# Substitutions in a nanobody against a Winkia DUF3168 protein

The target is a DUF3168 domain-containing protein from Winkia.

Target sequence: MRPGGTAKDLQETLARLLADAAVAEYAEQYDQLSLPPVFFNRFPPKPDTAILITVYDRLPVRNPNLEGCRVWKVQARCRARVSAAPLAEAVEDALVGDQKAPNIAHVSEPTRLPLGPDQTGRDELSLNFTIVTNH

Starting nanobody, numbered sequentially along the chain: EVQLVESGGGLVQAGGSLRLFCAASGFTVSDYTMAWLRQAPGKRREWVALIYRSGILLYADSVKDRFTISRDNAKNTVSLQMNSLKPEDTAIYFCARYASPDDYLWGQGTQVTVSS

The two are predicted to dock like this:
């Protein structure tokens, strides 16, 4: 296994963290929704309220204290019909911190980027995290 | 024993208001994500209001600005204030506690019927 896992491993771990915190729902297929669902790759047309997790970069590790680690740039796009801000706040609360999962050493405070409405008028807000993984 | 008991349902005319209550026993409501869900005849059960442990509130679009979820830590209850009711709001309403994916708890539900 490569040090720090894969981008896919990280995406799945973050989705499971949101589910374990009872902020979101994560499943291979969704039937009946009890909480906002998590998706990867792209948002489907529905439901309106959802979270999209994308690993969009891996930074070079220059610090010898981070040997065996990977540093990732990760976006959680939060979507809702009127305002994505409450969902984004709950996602931030669930993910930020140290040792959130066995292979995640640190999740930074995110930068927030309002993305404005999509073509059907839904609000989108991205949370851009720096995440350190280890093995 | 861990239980959720819903009450406050009934028959109400369109435009009216109703307040639902959820009494929790065996656990503290502020330690969990708490939710109201509803199931209309022939429809799937879907969430309408959430209150996260932090106090953050989330509403389904169909009820936003009309429904308000709240919790009373002293009484260990969660309630749903429903204003400007429409016939489309007719459903059985369930209170739920979400701990983890394998540990969701629902009550038996309370019927809300909104007539024209």
């Amino acid at each position: 296994m490569r040090p720090g896992g894969t981008a896919k491993d990280l995406q799945e771990t973050l989705a499971r963290l949101l589910a374990d915190a009872a902020v979101a729902e994560y499943a291979e297929q969704y039937d009946q929704l009890s909480l906002p669902p998590v998706f990867f790759n792209r948002f489907p047309p529905k439901p309106d309220t959802a979270i999209l997790i994308t690993v969009y970069d891996r930074l070079p590790v220059r610090n010898p204290n981070l040997e065996g680690c990977r540093v990732w740039k990760v976006q959680a796009r939060c979507r809702a019909r009127v305002s994505a801000a409450p969902l984004a706040e709950a996602v931030e609360d669930a993910l930020v911190g140290d040792q959130k999962a066995p292979n995640i050493a640190h999740v930074s405070e995110p930068t927030r980027l309002p993305l404005g409405p999509d073509q059907t008028g839904r609000d989108e807000l991205s949370l851009n995290f720096t995440i350190v993984t280890n093995h | 024993e861990v239980q959720l008991v819903e009450s406050g349902g009934g028959l109400v005319q369109a435009g009216g208001s109703l307040r639902l209550f959820c009494a929790a026993s065996g656990f503290t409501v502020s330690d969990y994500t708490m939710a109201w869900l509803r199931q209309a005849p022939g429809k799937r059960r879907e969430w309408v209001a959430l209150i996260y442990r932090s106090g953050i509130l989330l509403y389904a679009d169909s009820v936003k600005d009309r429904f308000t979820i709240s919790r009373d830590n002293a009484k260990n209850t969660v309630s749903l204030q429903m204003n400007s009711l429409k016939p489309e709001d007719t459903a059985i309403y369930f209170c739920a506690r979400y701990a983890s994916p394998d540990d969701y708890l629902w009550g038996q539900g309370t019927q809300v019927t909104v007539s024209s």

All structures and effects described here are computed predictions, plausible but untested by experiment.

## Tyrosine in place of Leu58, serine in place of Tyr104

The first candidate changes CDR2 and CDR3 together, and predicted binding is sharply reduced. In the reference, the starting design, Leu58 lies against target Pro36 and Leu87, and Tyr104 against target Ser34. The candidate cannot be placed reliably, and either substitution could be responsible.

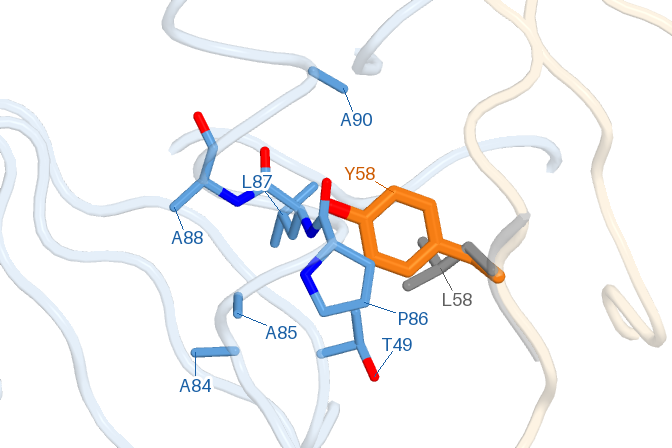
Tyrosine in place of Leu58, overlaid on the earlier pose near target Thr49, Pro86 and Leu87, with the old side chain gray, the new orange and target residues blue. The close-ups each come from a single predicted structure, whose polar contacts are dashed; some don't hold up in repeat predictions, and the text doesn't count them.

## Glycine in place of Ile56

Glycine at this CDR2 position reduces predicted binding. Ile56 covers Pro86, Glu89 and Ala90 on a target helix, whereas glycine only grazes Pro86. Other contacts shift too, but losing that nonpolar cover is the likeliest cause.

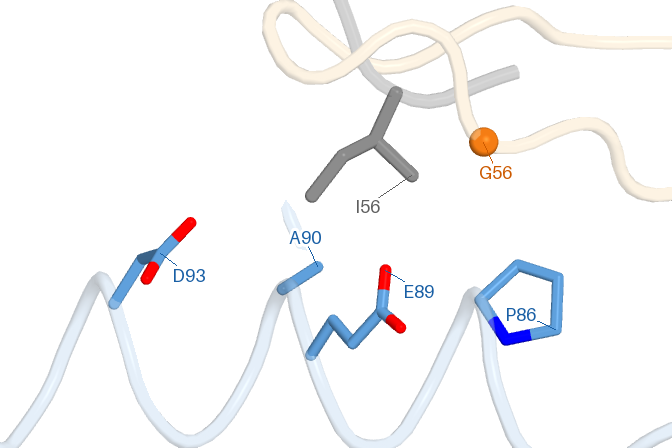
Glycine in place of Ile56, beside target Pro86, Glu89, Ala90 and Asp93.

## Phenylalanine in place of Ser100

With phenylalanine here in CDR3, predicted binding is greatly reduced. Ser100 only brushes target Ala19 and Asp20, yet the candidate has no dependable binding position. Perhaps a ring does not fit beside that helix.

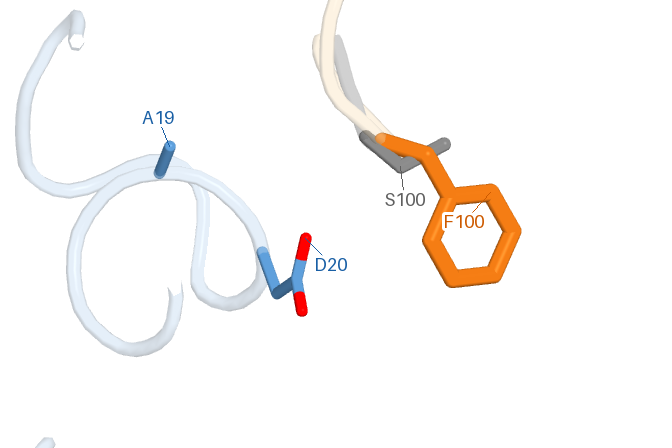
Phenylalanine in place of Ser100, with target Ala19 and Asp20.

## Glycine in place of Tyr52

Removing this CDR2 side chain brings a steep reduction in predicted binding. Tyr52 hydrogen-bonds to the backbone of target Val23 and rests against both Val23 and Ala90, linking a loop and a helix. Without it the model finds no settled arrangement, suggesting that it is an anchor.

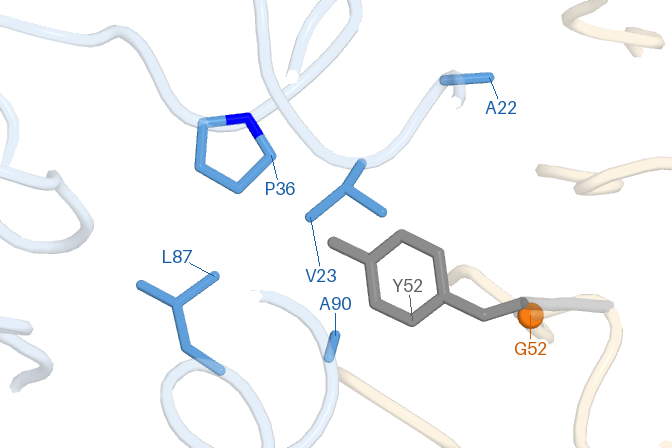
Glycine in place of Tyr52, overlaid on the earlier pose near target Val23 and Ala90.

## Proline in place of Ser54, histidine in place of Tyr104

Predicted binding is improved, and this pair enters the reference. Pro54, like serine, only skims target Asp93. His104 gives up the contact with target Ser34, while framework Trp47 gains one with target Leu33. These contacts hardly explain the gain; proline may stiffen CDR2, but neither substitution is isolated.

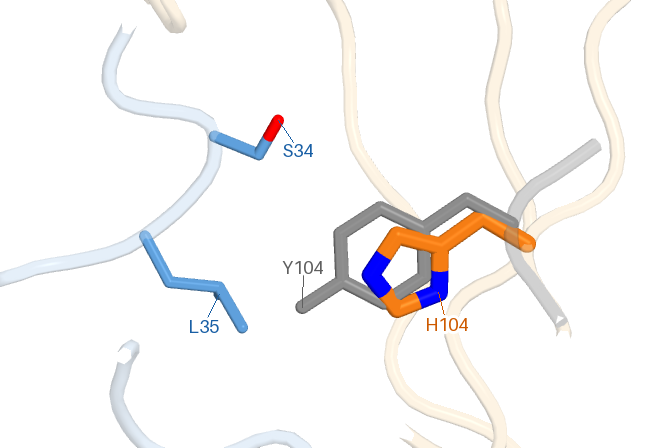
Histidine in place of Tyr104, near target Ser34 and Leu35.

## Valine in place of Ile56, glycine in place of Tyr98

Together these leave predicted binding much reduced. Valine shortens the side chain covering the target's Pro86 helix. Glycine removes a CDR3 ring that sits against target Ser34 and Leu35 and hydrogen-bonds to the Ser34 backbone. No reliable complex emerges, and both losses may contribute.

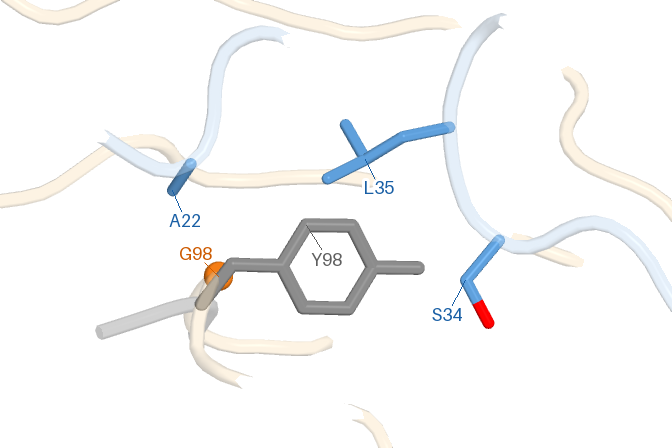
Glycine in place of Tyr98, overlaid on the earlier pose near target Ser34 and Leu35.

## Isoleucine in place of Leu57

This CDR2 substitution leaves predicted binding essentially unchanged, and it is not kept. Both isomers make only glancing contact with target Pro86, so their branching probably matters little.

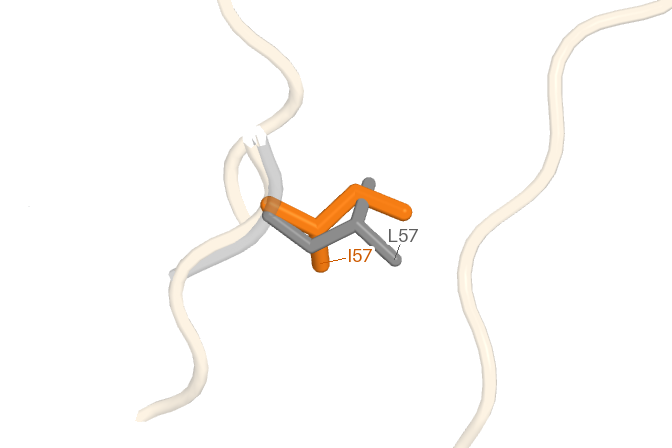
Isoleucine in place of Leu57, with no target residue close enough to draw.

## Lysine in place of Ile56, glutamate in place of Pro101

Predicted binding is heavily reduced for this candidate. Charges replace nonpolar side chains at the target's Pro86 helix and, in CDR3, against target Ala19 and Asp20. Glu101 might repel Asp20, but with no trustworthy placement the cause stays uncertain.

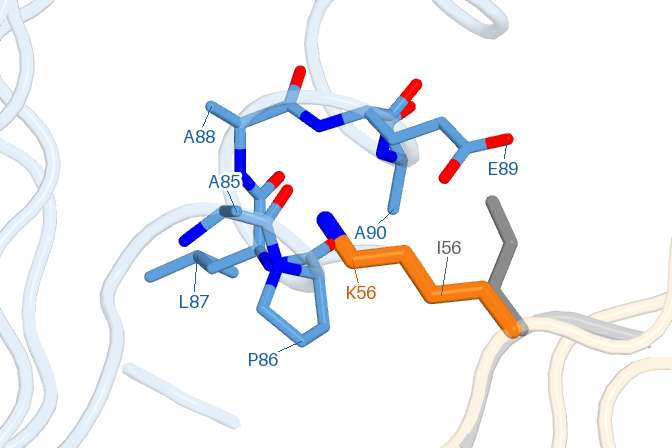
Lysine in place of Ile56, overlaid on the earlier pose near target Pro86, Glu89 and Ala90.

## Valine in place of Leu50, isoleucine in place of Pro54

These CDR2 substitutions reduce predicted binding. Leu50 reaches target Leu35 and Pro36, whereas valine keeps only Leu35. Ile54 meets target Asp93 more fully than proline does, and the framework gains contacts with target Leu33 and Ser34. Shorter reach at 50 or lost rigidity at 54 may outweigh those gains.

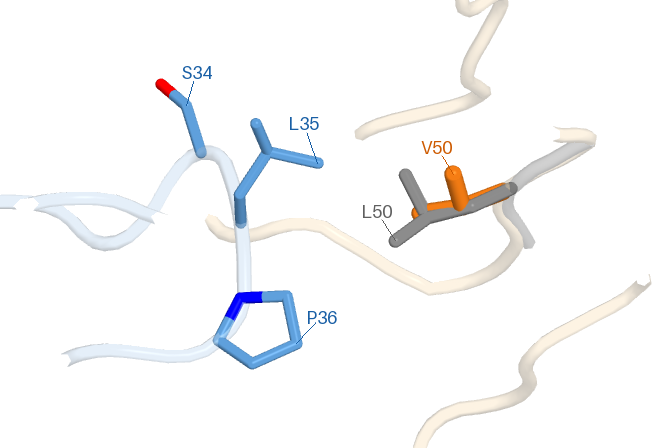
Valine in place of Leu50, with target Ser34, Leu35 and Pro36.

## Tryptophan in place of Ile56, glutamine in place of Tyr98

Here predicted binding is reduced. Trp56 keeps isoleucine's contacts and extends to target Asp93, with which binder Arg53 now forms a salt bridge. However, binder Leu58 loses target Leu87, and Gln98 retains the hydrogen bond to target Ser34 but no longer lies against it. Fit may matter more than added contacts.

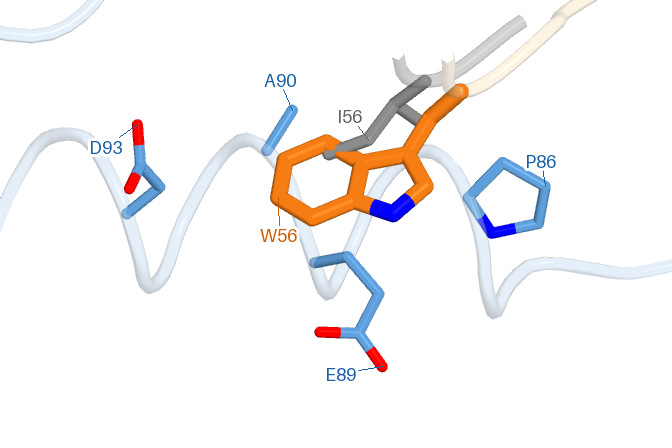
Tryptophan in place of Ile56, beside target Pro86, Glu89, Ala90 and Asp93.

## Valine in place of Ile56

On its own, valine reduces predicted binding. It still meets target Pro86 and Glu89 but falls short of Ala90, so isoleucine's extra carbon appears useful. The drop is milder than when Gly98 accompanies it, implying that losing the ring at 98 carries its own cost.

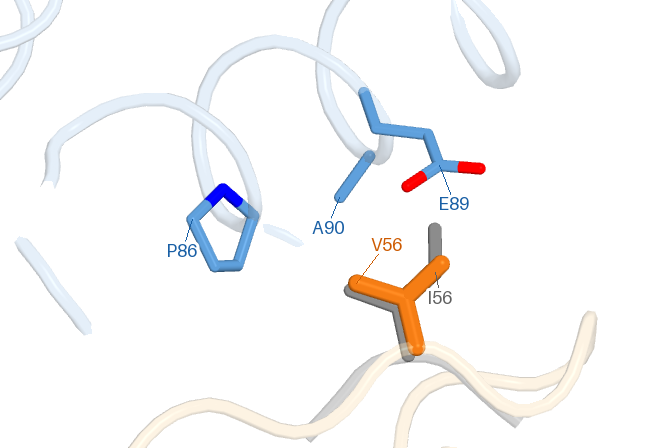
Valine in place of Ile56, with target Pro86, Glu89 and Ala90.

## Phenylalanine in place of Tyr98

Dropping the hydroxyl improves predicted binding, and Phe98 joins the reference. The ring stays against target Ser34 and Leu35, though the hydrogen bond is gone. Framework Leu37 now meets target Ser34, while Trp47 loses target Leu33. Together with the glycine and glutamine candidates, this suggests the ring matters more than the bond.

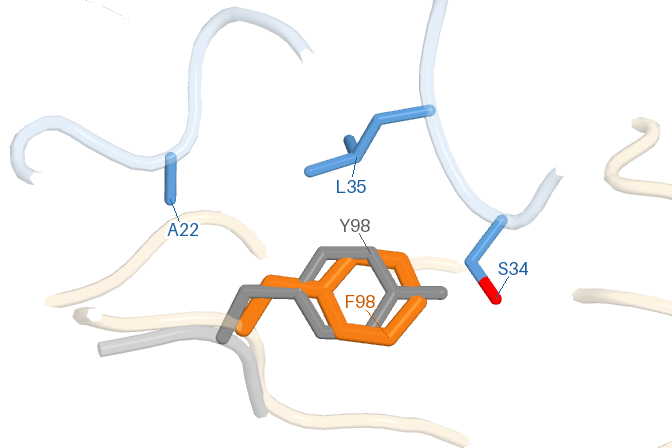
Phenylalanine in place of Tyr98, with target Ala22, Ser34 and Leu35.

## Serine in place of Pro54, lysine in place of Pro101

Replacing both prolines reduces predicted binding. Position 54 still only skims target Asp93. Pro101 rests on target Ala19 and Asp20, whereas lysine merely grazes Asp20 and forms no salt bridge. Lost contact or looser loops could account for the result.

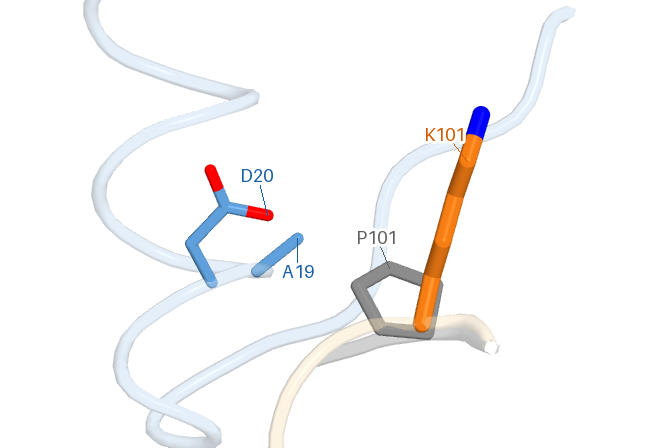
Lysine in place of Pro101, near target Ala19 and Asp20.

## Isoleucine in place of Ala99, histidine in place of Ser100

A large reduction in predicted binding follows these CDR3 substitutions. Ile99 adds target Ala21 to alanine's light contacts with Ala19, Asp20 and Ala22, and His100 presses against Asp20, which serine only brushes. As with Phe100, bulk seems unwelcome here, although the contacts alone do not show why.

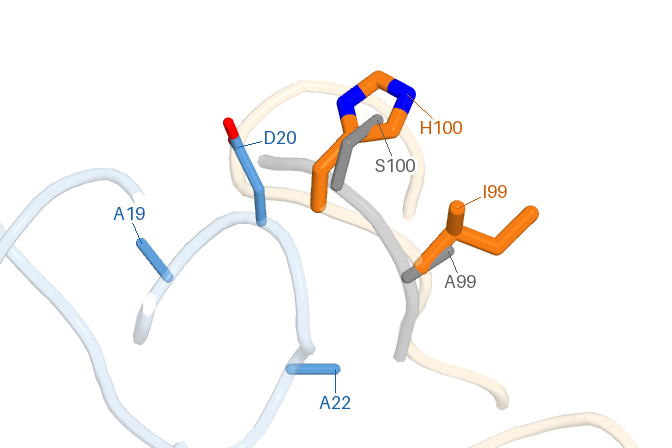
Isoleucine in place of Ala99 and histidine in place of Ser100, with target Ala19, Asp20 and Ala22.

## Glycine in place of Ala99, arginine in place of His104

Predicted binding is improved, and both substitutions carry into the reference. Gly99 keeps alanine's light contacts. Where histidine has no lasting partner, Arg104 forms a salt bridge with target Glu25. Framework Arg44 gains a hydrogen bond to target Asp31, while Arg45 loses one to target Gln32. The salt bridge is an appealing explanation, but glycine may also help.

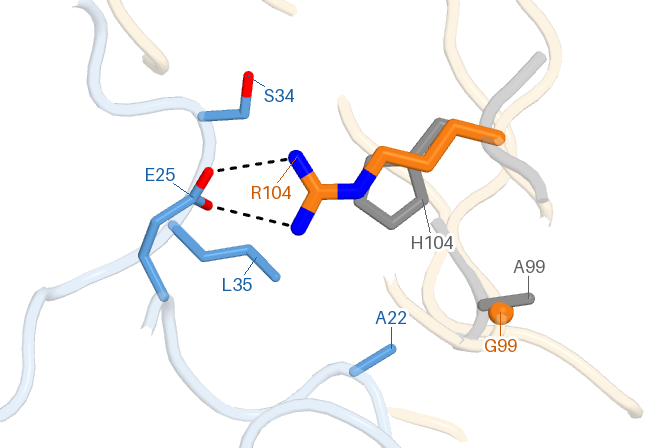
Glycine in place of Ala99 and arginine in place of His104, with target Ala22, Glu25, Ser34 and Leu35.

## Tryptophan in place of Leu58

With tryptophan, predicted binding is severely reduced. Leu58 nestles against target Leu87, and the candidate has no convincing placement. The similar outcome of the pair containing Tyr58 fits a site too tight for aromatic rings.

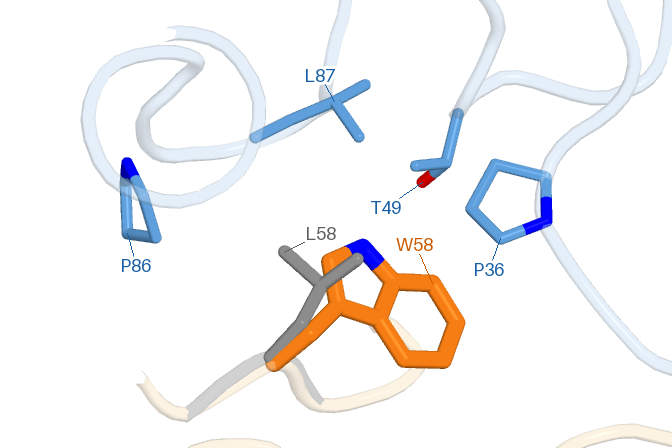
Tryptophan in place of Leu58, overlaid on the earlier pose near target Pro36, Thr49, Pro86 and Leu87.

## The final design and what the target wants

The best design carries Pro54, Phe98, Gly99 and Arg104. Its predicted binding is greatly improved over the start, and its interface is modelled with confidence.

Final sequence: EVQLVESGGGLVQAGGSLRLFCAASGFTVSDYTMAWLRQAPGKRREWVALIYRPGILLYADSVKDRFTISRDNAKNTVSLQMNSLKPEDTAIYFCARFGSPDDRLWGQGTQVTVSS

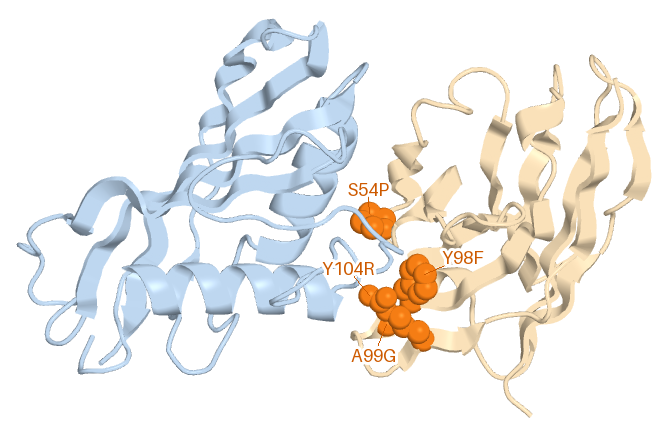
The final complex, with the target pale blue, the binder pale orange and side chains that differ from the start as orange spheres.

The predictions favor nonpolar cover for the target's Ser34–Pro36 loop, supplied by binder Phe98 and Leu50 with framework Leu37 and Trp47. On the target helix from Pro86 to Asp93, they favor closely fitting aliphatic side chains: isoleucine at 56 and leucine at 58. Tyr52 ties that helix to target Val23, while Thr33 in CDR1 hydrogen-bonds to the backbone of target Ala22.

Near target Ala19 and Asp20, the binder does best with small residues at 99 and 100 and proline at 101. Proline at 54 and an arginine at 104 reaching target Glu25 also look favorable, though these and Gly99 are tested only in pairs.

The substitutions to avoid are those that strip Tyr52, shorten Ile56, or put rings at 58 or 100. On the less direct evidence of paired changes, the predictions also disfavor shortening Leu50, losing the ring at 98, and placing charges at 56 or 101.